# Side-chain swaps in a minibinder against a clostridial protein tyrosine phosphatase

The target was a protein tyrosine phosphatase from Clostridia.

Target sequence: MYFMKVLFVCTGNTCRSSMAEGIFNHIAREKGLSHVAESAGTMTYDGLPATDEAIRVLKEKYGIDISNHKSRLIKEEHIKDADLVLTMTEAQREFILKRHPEFADKVFTLNEFAGQKGDIEDPFGRGIDVYKKTAEEIYASIMRIIEKL

Starting binder sequence: MIRRRRRRKFSKEEIKELLREIYRELMERAKENGLTDFPIDVDIDKIDDPMELASVAYYLLRYLMQKGVNDEEIEELFEELLEVFAEI

The two are predicted to dock like this:
Amino acid sequence: MYFMKVLFVCTGNTCRSSMAEGIFNHIAREKGLSHVAESAGTMTYDGLPATDEAIRVLKEKYGIDISNHKSRLIKEEHIKDADLVLTMTEAQREFILKRHPEFADKVFTLNEFAGQKGDIEDPFGRGIDVYKKTAEEIYASIMRIIEKL
Amino acid sequence: MIRRRRRRKFSKEEIKELLREIYRELMERAKENGLTDFPIDVDIDKIDDPMELASVAYYLLRYLMQKGVNDEEIEELFEELLEVFAEI
Repeated sequence: MYFMKVLFVCTGNTCRSSMAEGIFNHIAREKGLSHVAESAGTMTYDGLPATDEAIRVLKEKYGIDISNHKSRLIKEEHIKDADLVLTMTEAQREFILKRHPEFADKVFTLNEFAGQKGDIEDPFGRGIDVYKKTAEEIYASIMRIIEKL
Repeated sequence: MIRRRRRRKFSKEEIKELLREIYRELMERAKENGLTDFPIDVDIDKIDDPMELASVAYYLLRYLMQKGVNDEEIEELFEELLEVFAEI
């Protein structure tokens, strides 16, 4: 009965939060946890695929398939339905709380929630090695939090 | 091009027009670079939702960056997009 729905948020929902969703769900299943993740973007268009770099990094590094990912623009219903909302950056957290201050008690940056400092920077346009580092940072932070949910 | 908007809070109509201007500049840059495969076909003047305007402009900006068009002007337009977005 320990089920948590986690919403990962970044800007475009094609790089960071799509990778976070895939990583979280993969780890949860490997650990036999019932938790589930979804994702959304603060400034995006519905139906966009994850970037080729995101798909490649997750497949090659972790055996995780996000090739069917479709982006979506964040809506109030996504936030309300989630038990926990984890953004990649403080700016994204502030965006949510400006519009929905009533949800402040469940909206954090991923790193803050994991006891880490700083934002998870946007890898877009910076090459596959930056995507790998970003995926490693997301993976480490998820590992720190997933057993405690 | 848009840097003169900082003195006071923008109205909703000003925000929408600023976002449309950013989109148009990005489309001009796409055309200048011979890029014709942008997957979203919109009439920017018919979009009335500031969030949708910002989102399509951002996607076009990322499309340009993905195609290797990432210079000082693109970075300036990105900063302006973020500034206008913060007003939404």

All structures and effects on binding described here were predicted by a computational model, and none was measured.

## Contacts around target Phe95, Tyr45 and Thr14

Trial 1 made the swap Phe85Asn in binder helix 3, where the phenylalanine lay against target Thr42, Met43 and Phe95. The calculation favored the change. Asn85 kept the contacts with Met43 and Phe95, and its backbone formed a hydrogen bond to target Arg99. A smaller, polar residue may have let the helix settle within reach of that arginine. This design became the parent sequence, the best so far and the basis for further swaps.

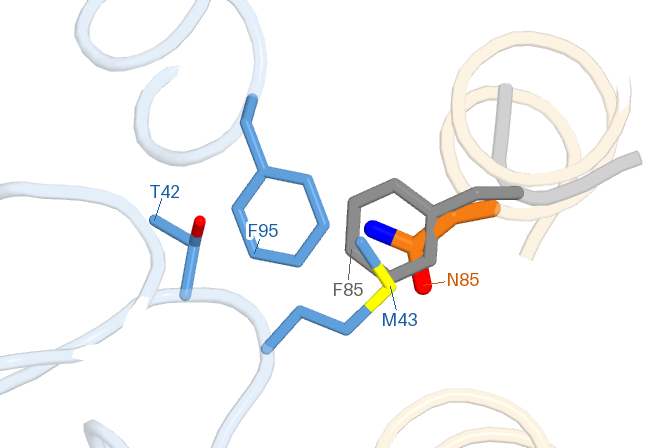
Phe85Asn beside target Thr42, Met43 and Phe95, with the old side chain in gray, the new one in orange and target residues in blue. Dashes in these pictures mark polar contacts in a single prediction; only those that persist from model to model count as bonds in the text.

Trial 2 combined Val56Thr and Arg62Glu in binder helix 2. Val56 had touched target Tyr45, while Arg62 had hydrogen-bonded to target Thr14 and rested on Phe124. The pair was disfavored. Thr56 added a hydrogen bond to Tyr45, but Glu62 retained only the Phe124 contact. Losing the Thr14 bond and placing a negative charge near target Asp122 were plausible costs, although the two swaps were not separated.

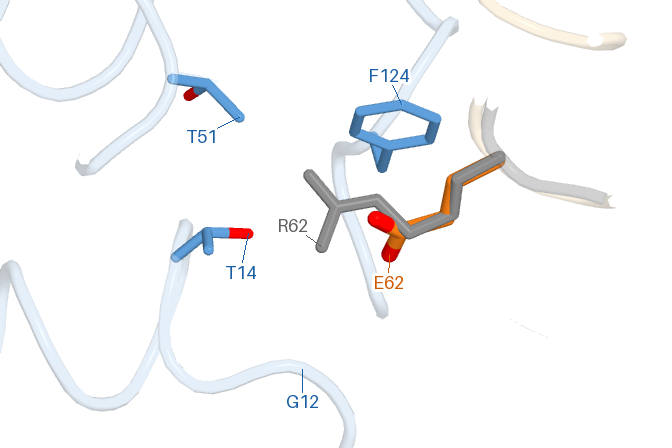
Arg62Glu with target Gly12, Thr14, Thr51 and Phe124.

In trial 3, Met51Phe replaced a helix 2 methionine that contacted target Leu73 and Phe95. This swap was favored and entered the parent sequence. Phe51 itself only grazed Leu73, Phe95 and Arg99. Elsewhere, binder Tyr58 traded target Thr11 for Thr44, Tyr59 reached target Tyr45, and Leu82 reached target Met43, while binder Ser55 lost its packing against Thr44. The benefit may therefore have come from a small reseating of the helices.

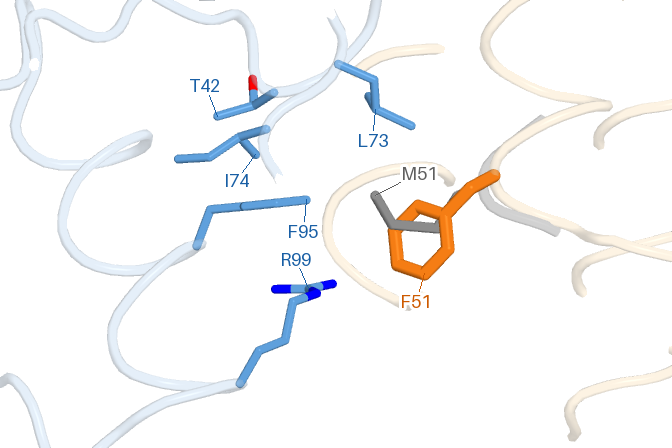
Met51Phe with target Thr42, Leu73, Ile74, Phe95 and Arg99.

## The surface around target Met43

Trial 4 introduced Leu82Phe in binder helix 3, at a leucine that touched target Met43. The calculation disfavored it. The ring reached target Thr11 as well as Met43, but binder Tyr58 lost target Gly12 and Thr44, and binder Tyr59 lost target Tyr45. With these neighbors, the larger side chain seemed to disturb the fit of helix 2.

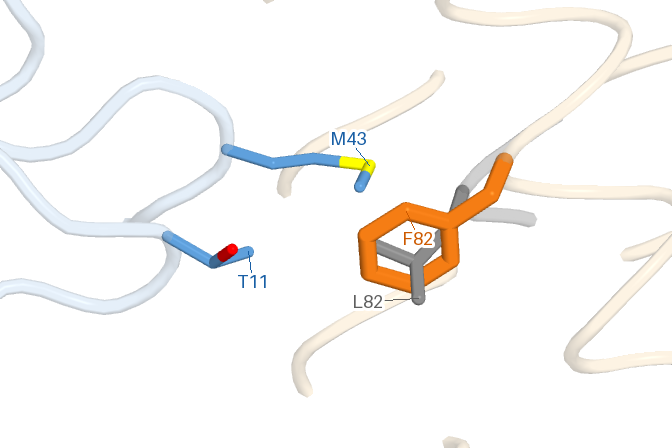
Leu82Phe with target Thr11 and Met43.

Trial 5 paired Phe51Gln with Ala54Gly in helix 2. Phe51 had lightly brushed target Leu73, Phe95 and Arg99, and Ala54 had sat against target Met43. The result was strongly disfavored. Gln51 hydrogen-bonded to the backbone of target Thr42 and contacted Leu73 and Phe95, whereas Gly54 hardly reached Met43. Either the missing methyl group or a polar amide on a largely nonpolar patch could have been responsible.

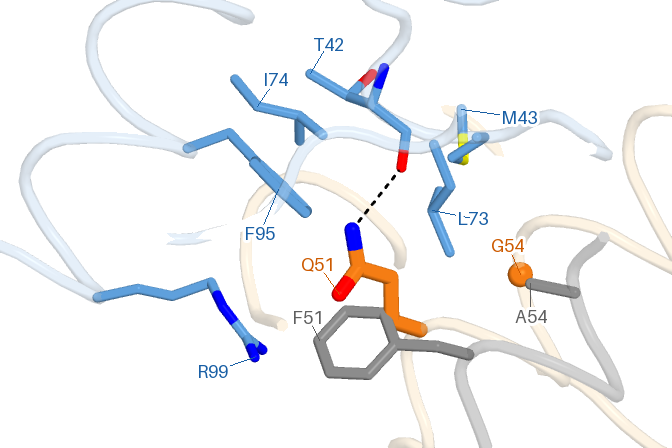
Phe51Gln and Ala54Gly with target Thr42, Met43, Leu73, Phe95 and Arg99.

Trial 6 tested Leu82Met, again replacing the binder leucine that lay on target Met43. The calculation went heavily against it. Met82 still touched Met43, while binder Tyr58 and Tyr59 lost the same contacts as in trial 4. A flexible chain may have supported the interface less well than leucine, but the contacts did not explain the size of the effect.

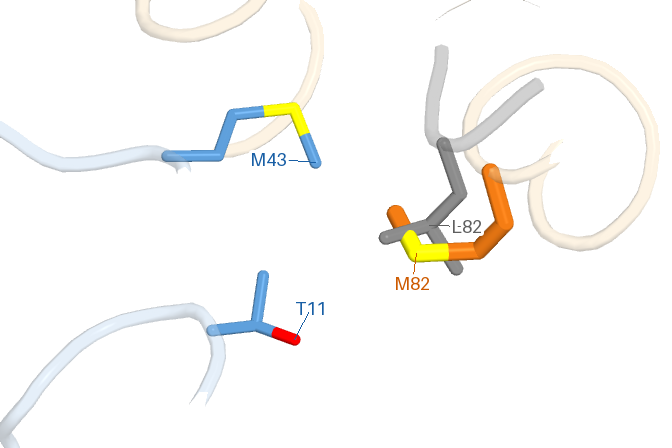
Leu82Met with target Thr11 and Met43.

Trial 7 made the swaps Tyr58Arg in helix 2 and Leu82Glu in helix 3. Tyr58 had covered target Gly12, Met43 and Thr44, and Leu82 had shared Met43 with it. This combination was strongly disfavored, and the model could no longer place the binder reliably. Burying charges beside a nonpolar methionine was probably costly, though neither swap could be blamed individually.

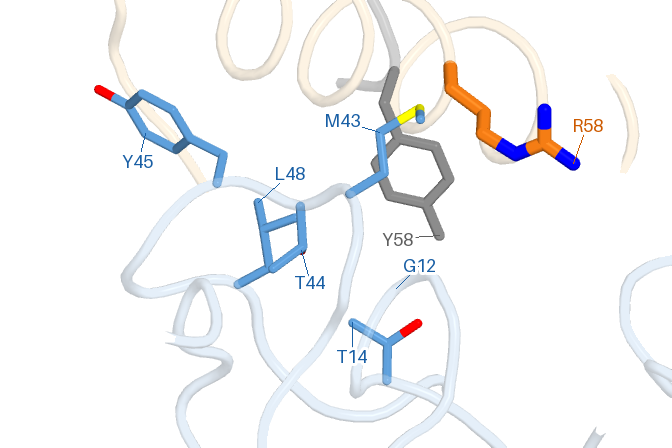
Tyr58Arg with target Gly12, Thr14, Met43, Thr44, Tyr45 and Leu48.

## The target loop from Thr44 to Pro49

In trial 8, Tyr59Val shortened a helix 2 residue that spanned target Tyr45 and Leu48. The swap was disfavored. Val59 touched target Thr44 and Leu48, and the binder shifted position, with its Tyr58 leaving target Gly12 and Thr44 and its Arg62 losing packing against target Thr14. In this parent sequence, the ring's reach to Tyr45 may have helped hold the helix in place.

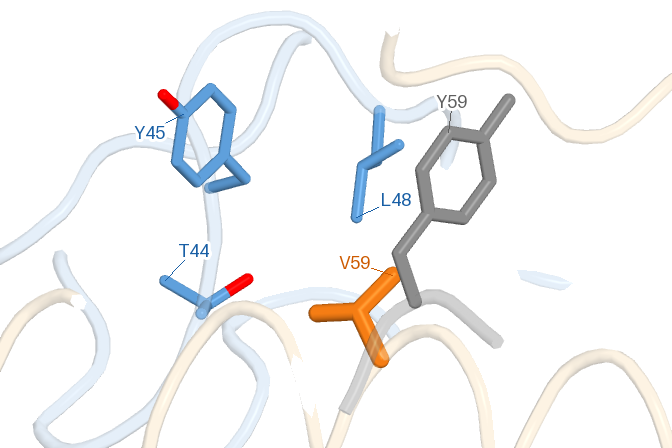
Tyr59Val with target Thr44, Tyr45 and Leu48.

Trial 9 combined Ile40Met, in a binder loop that touched target Tyr45, with Tyr59Leu, at the residue bridging Tyr45 and Leu48. The calculation disfavored the pair. Both new side chains contacted Tyr45, but Leu59 missed Leu48, and binder Leu82 came away from target Met43. A new hydrogen bond from binder Glu52 to Tyr45 apparently did not make up for the reduced nonpolar contact.

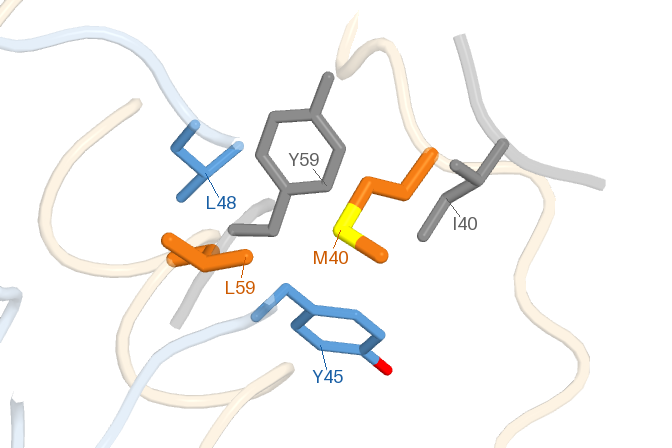
Tyr59Leu and Ile40Met with target Tyr45 and Leu48.

Trial 10 brought together Tyr58Leu and Asn85Met. Binder Tyr58 had lain across target Gly12, Met43 and Thr44, while Asn85 had touched Met43 and made hydrogen bonds to the target's Thr42 backbone and Arg99. The outcome was strongly unfavorable in the calculation, which yielded no dependable arrangement of the complex. Both designs lacking Tyr58 had now behaved this way, suggesting a need for its broad ring, but each also carried a second swap.

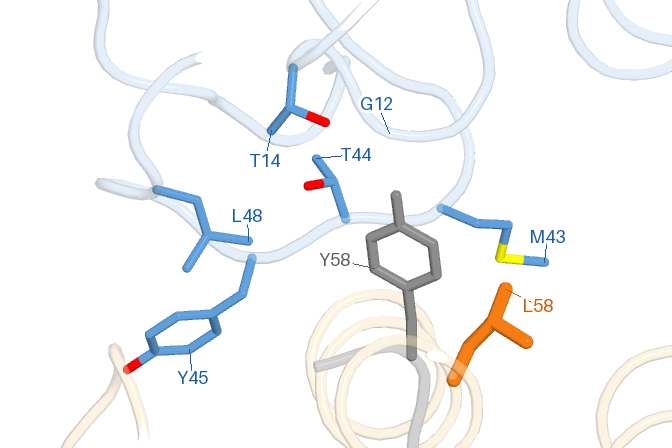
Tyr58Leu with target Gly12, Thr14, Met43, Thr44, Tyr45 and Leu48.

Trial 11 tested Arg62Asn alone. In the parent sequence, this binder arginine contacted target Thr14, Leu48 and Phe124 and hydrogen-bonded to the backbone of Pro49. Asparagine was disfavored. It kept only Leu48, probably because it was too short to reach the other partners.

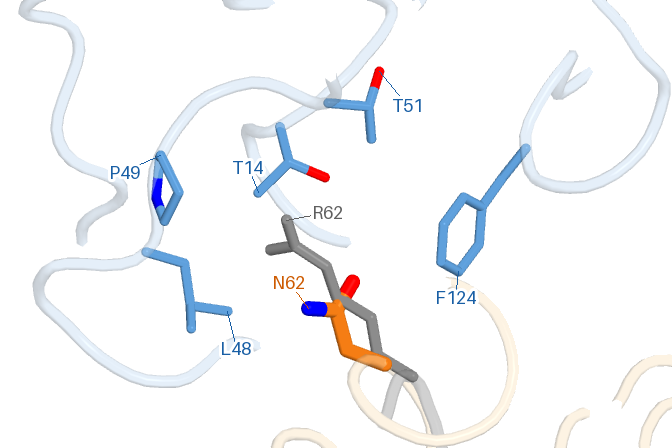
Arg62Asn with target Thr14, Leu48, Pro49, Thr51 and Phe124.

## Helices 2 and 3 over target Met43 and Thr44

Trial 12 joined Ser55Gly in helix 2 with Leu82Phe in helix 3. Ser55 had hydrogen-bonded to the backbone of target Thr44 and touched Tyr45, and Leu82 had contacted target Met43. The calculation strongly favored the pair, and both swaps were carried into the parent sequence. Gly55 only skimmed target Met43, Thr44 and Tyr45, while Phe82 lay against Thr11 and Met43. Binder Tyr58 moved from Gly12 and Thr44 to Thr11, Phe51 settled on target Leu73, and Glu52 gained the contact with Tyr45 that Tyr59 lost.

Leu82Phe alone had been disfavored in trial 4, so glycine made the difference when Phe82 was present. Removing the serine side chain may have let the helices sit in a way that accommodated the ring. Ser55Gly was not tested alone, which left the contribution of Phe82 uncertain.

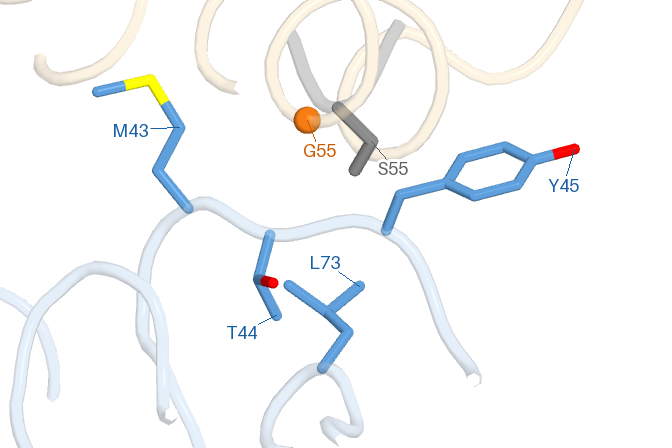
Ser55Gly with target Met43, Thr44, Tyr45 and Leu73.

Trial 13 made the swap Leu81Val at another helix 3 residue resting on target Met43. It was disfavored, even though Val81 kept that contact and binder Phe51 gained target Phe95 and Arg99. Valine is shorter and less suited to helices than leucine, and either property might have loosened the fit.

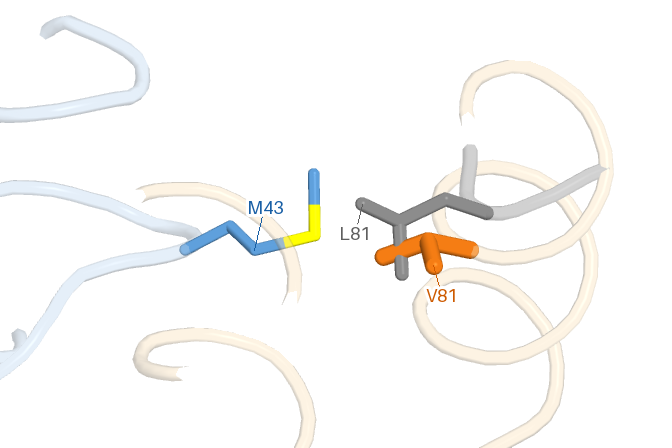
Leu81Val with target Met43.

In trial 14, Phe82Arg was paired with Glu87His in helix 3. Phe82 had contacted target Thr11 and Met43, and Glu87 had only just reached target Lys98. The calculation strongly disfavored this design. Neither new residue held a lasting contact with the target. The loss of nonpolar packing at position 82 was a likely cause, though removing a negative charge near Lys98 may also have mattered.

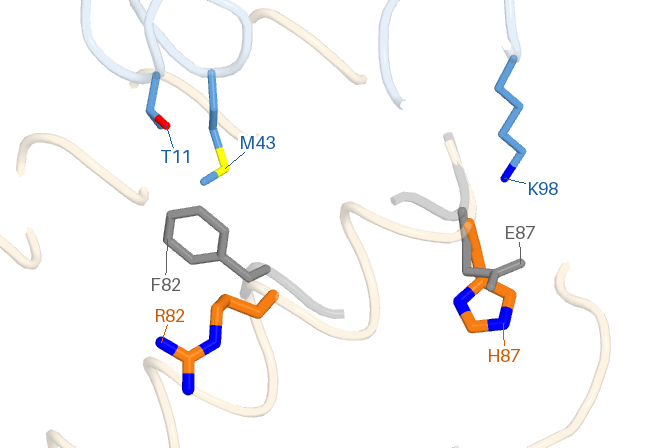
Phe82Arg and Glu87His with target Thr11, Met43 and Lys98.

Trial 15 introduced Asn85Ser and Ile88Ser at the binder's C-terminal end. Asn85 had touched target Met43 and bonded through its backbone to Arg99, which Ile88 brushed. These swaps were heavily disfavored. Ser85 made only faint contact with Met43, and Ser88 remained marginal at Arg99. Binder Leu81 lost Met43, and Ala86 lost its backbone hydrogen bonds to target Lys98 and Arg99, suggesting that the two serines together loosened the end of helix 3.

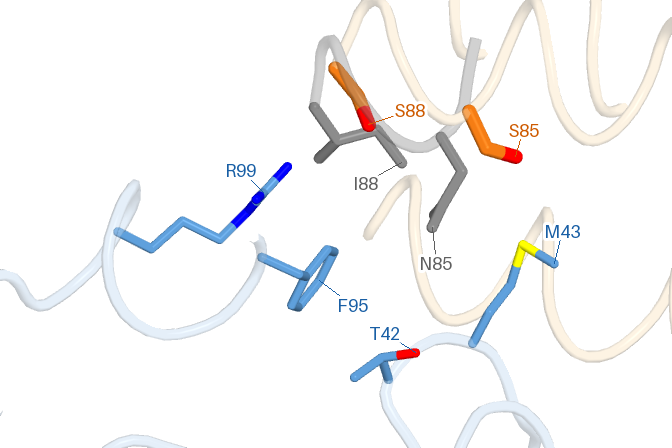
Asn85Ser and Ile88Ser with target Thr42, Met43, Phe95 and Arg99.

## Helix 2 along target Thr14, Leu48 and Tyr45

Trial 16 tested Arg62Lys, replacing the binder arginine that hydrogen-bonded to target Thr14 and lay on Phe124. The calculation preferred the parent sequence. Lys62 kept Phe124 and formed a salt bridge with target Asp122, but gave up the Thr14 bond. Positive charge alone thus seemed insufficient. Every replacement tried here lost Thr14, pointing to arginine's reach and hydrogen-bonding guanidinium group as the useful features.

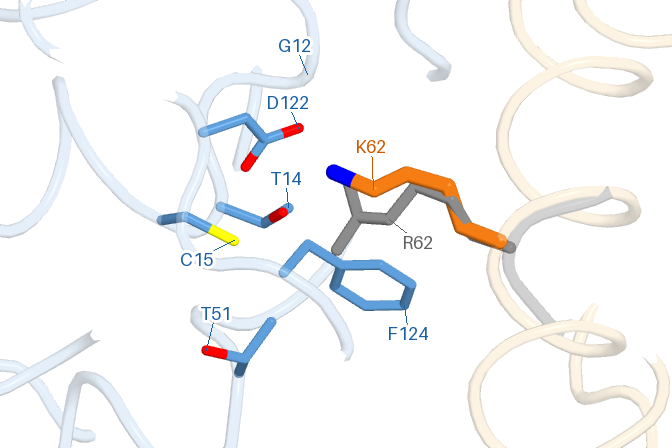
Arg62Lys with target Gly12, Thr14, Cys15, Asp122 and Phe124.

Trial 17 repeated Tyr59Val in the newer parent sequence, where the binder tyrosine contacted only target Leu48. This time the calculation was essentially indifferent, and the swap was not kept. Val59 touched target Thr44 and Leu48. Unlike in trial 8, the tyrosine had no Tyr45 contact to lose, which may explain why a smaller residue was tolerated.

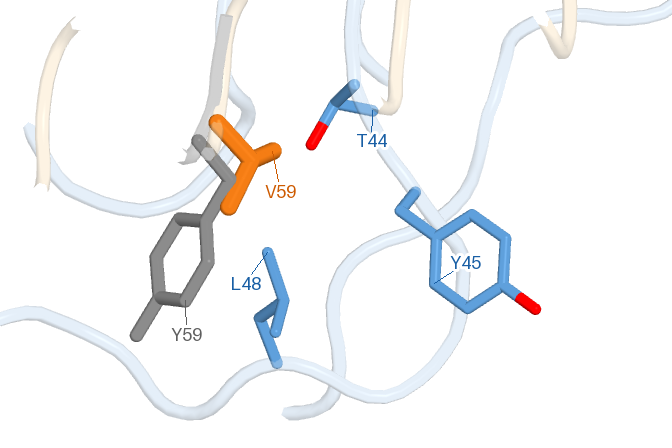
Tyr59Val with target Thr44, Tyr45 and Leu48.

Trial 18 made the swap Glu52Trp at a helix 2 residue that touched target Tyr45. Tryptophan was disfavored. It contacted both Tyr45 and target Asp46, and binder Phe51 gained target Phe95 and Arg99. The added contacts did not account for the outcome, although a bulky ring may have been poorly suited to a site beside an aspartate.

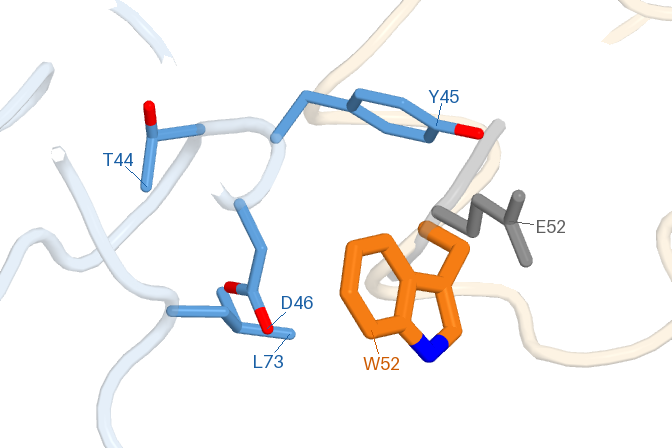
Glu52Trp with target Thr44, Tyr45, Asp46 and Leu73.

## The resulting design and the target's preferences

The best design was that of trial 12, carrying Met51Phe, Ser55Gly, Leu82Phe and Phe85Asn. The calculation strongly favored it over the starting binder and modelled its interface with confidence.

Final binder sequence: MIRRRRRRKFSKEEIKELLREIYRELMERAKENGLTDFPIDVDIDKIDDPFELAGVAYYLLRYLMQKGVNDEEIEELFEELFEVNAEI

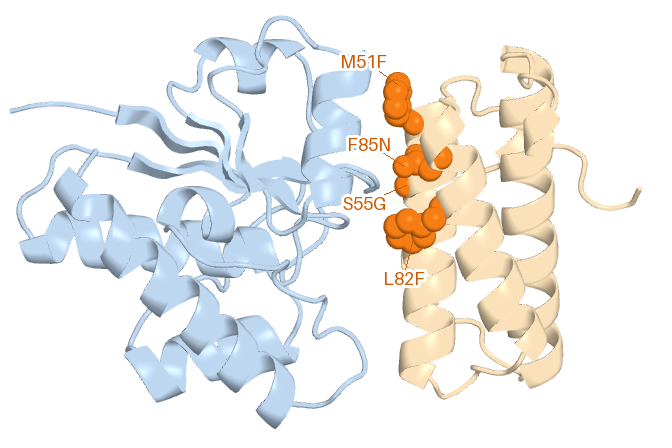
The final complex, with the target in pale blue, the binder in pale orange and side chains that differ from the start as orange spheres.

The predictions favored a largely nonpolar enclosure of target Met43, built from binder Ala54, Tyr58, Leu81 and Phe82, with the two rings also reaching target Thr11. Phenylalanine at position 82 was favored only alongside glycine at 55. At the end of helix 3, they favored Asn85, in an arrangement where the backbone of binder residues 85 and 86 bonded to target Arg99 and Lys98. On helix 2, they preferred phenylalanine at 51, beside target Leu73, and arginine at 62, for target Thr14 and Phe124. Binder Ile40, Glu52 and Val56 covered target Tyr45, and position 59 accepted either tyrosine or valine against target Leu48 in the final setting.

The predictions argued against designs that placed charges beside target Met43, replaced binder Tyr58 or Arg62, or trimmed binder positions 54, 81 or 85, although several of these lessons rested on paired swaps. Methionine at 82 and tryptophan at 52 were also disfavored. An extra contact or hydrogen bond often accompanied weaker predicted binding, and the fit of both helices around target Met43 appeared to matter more.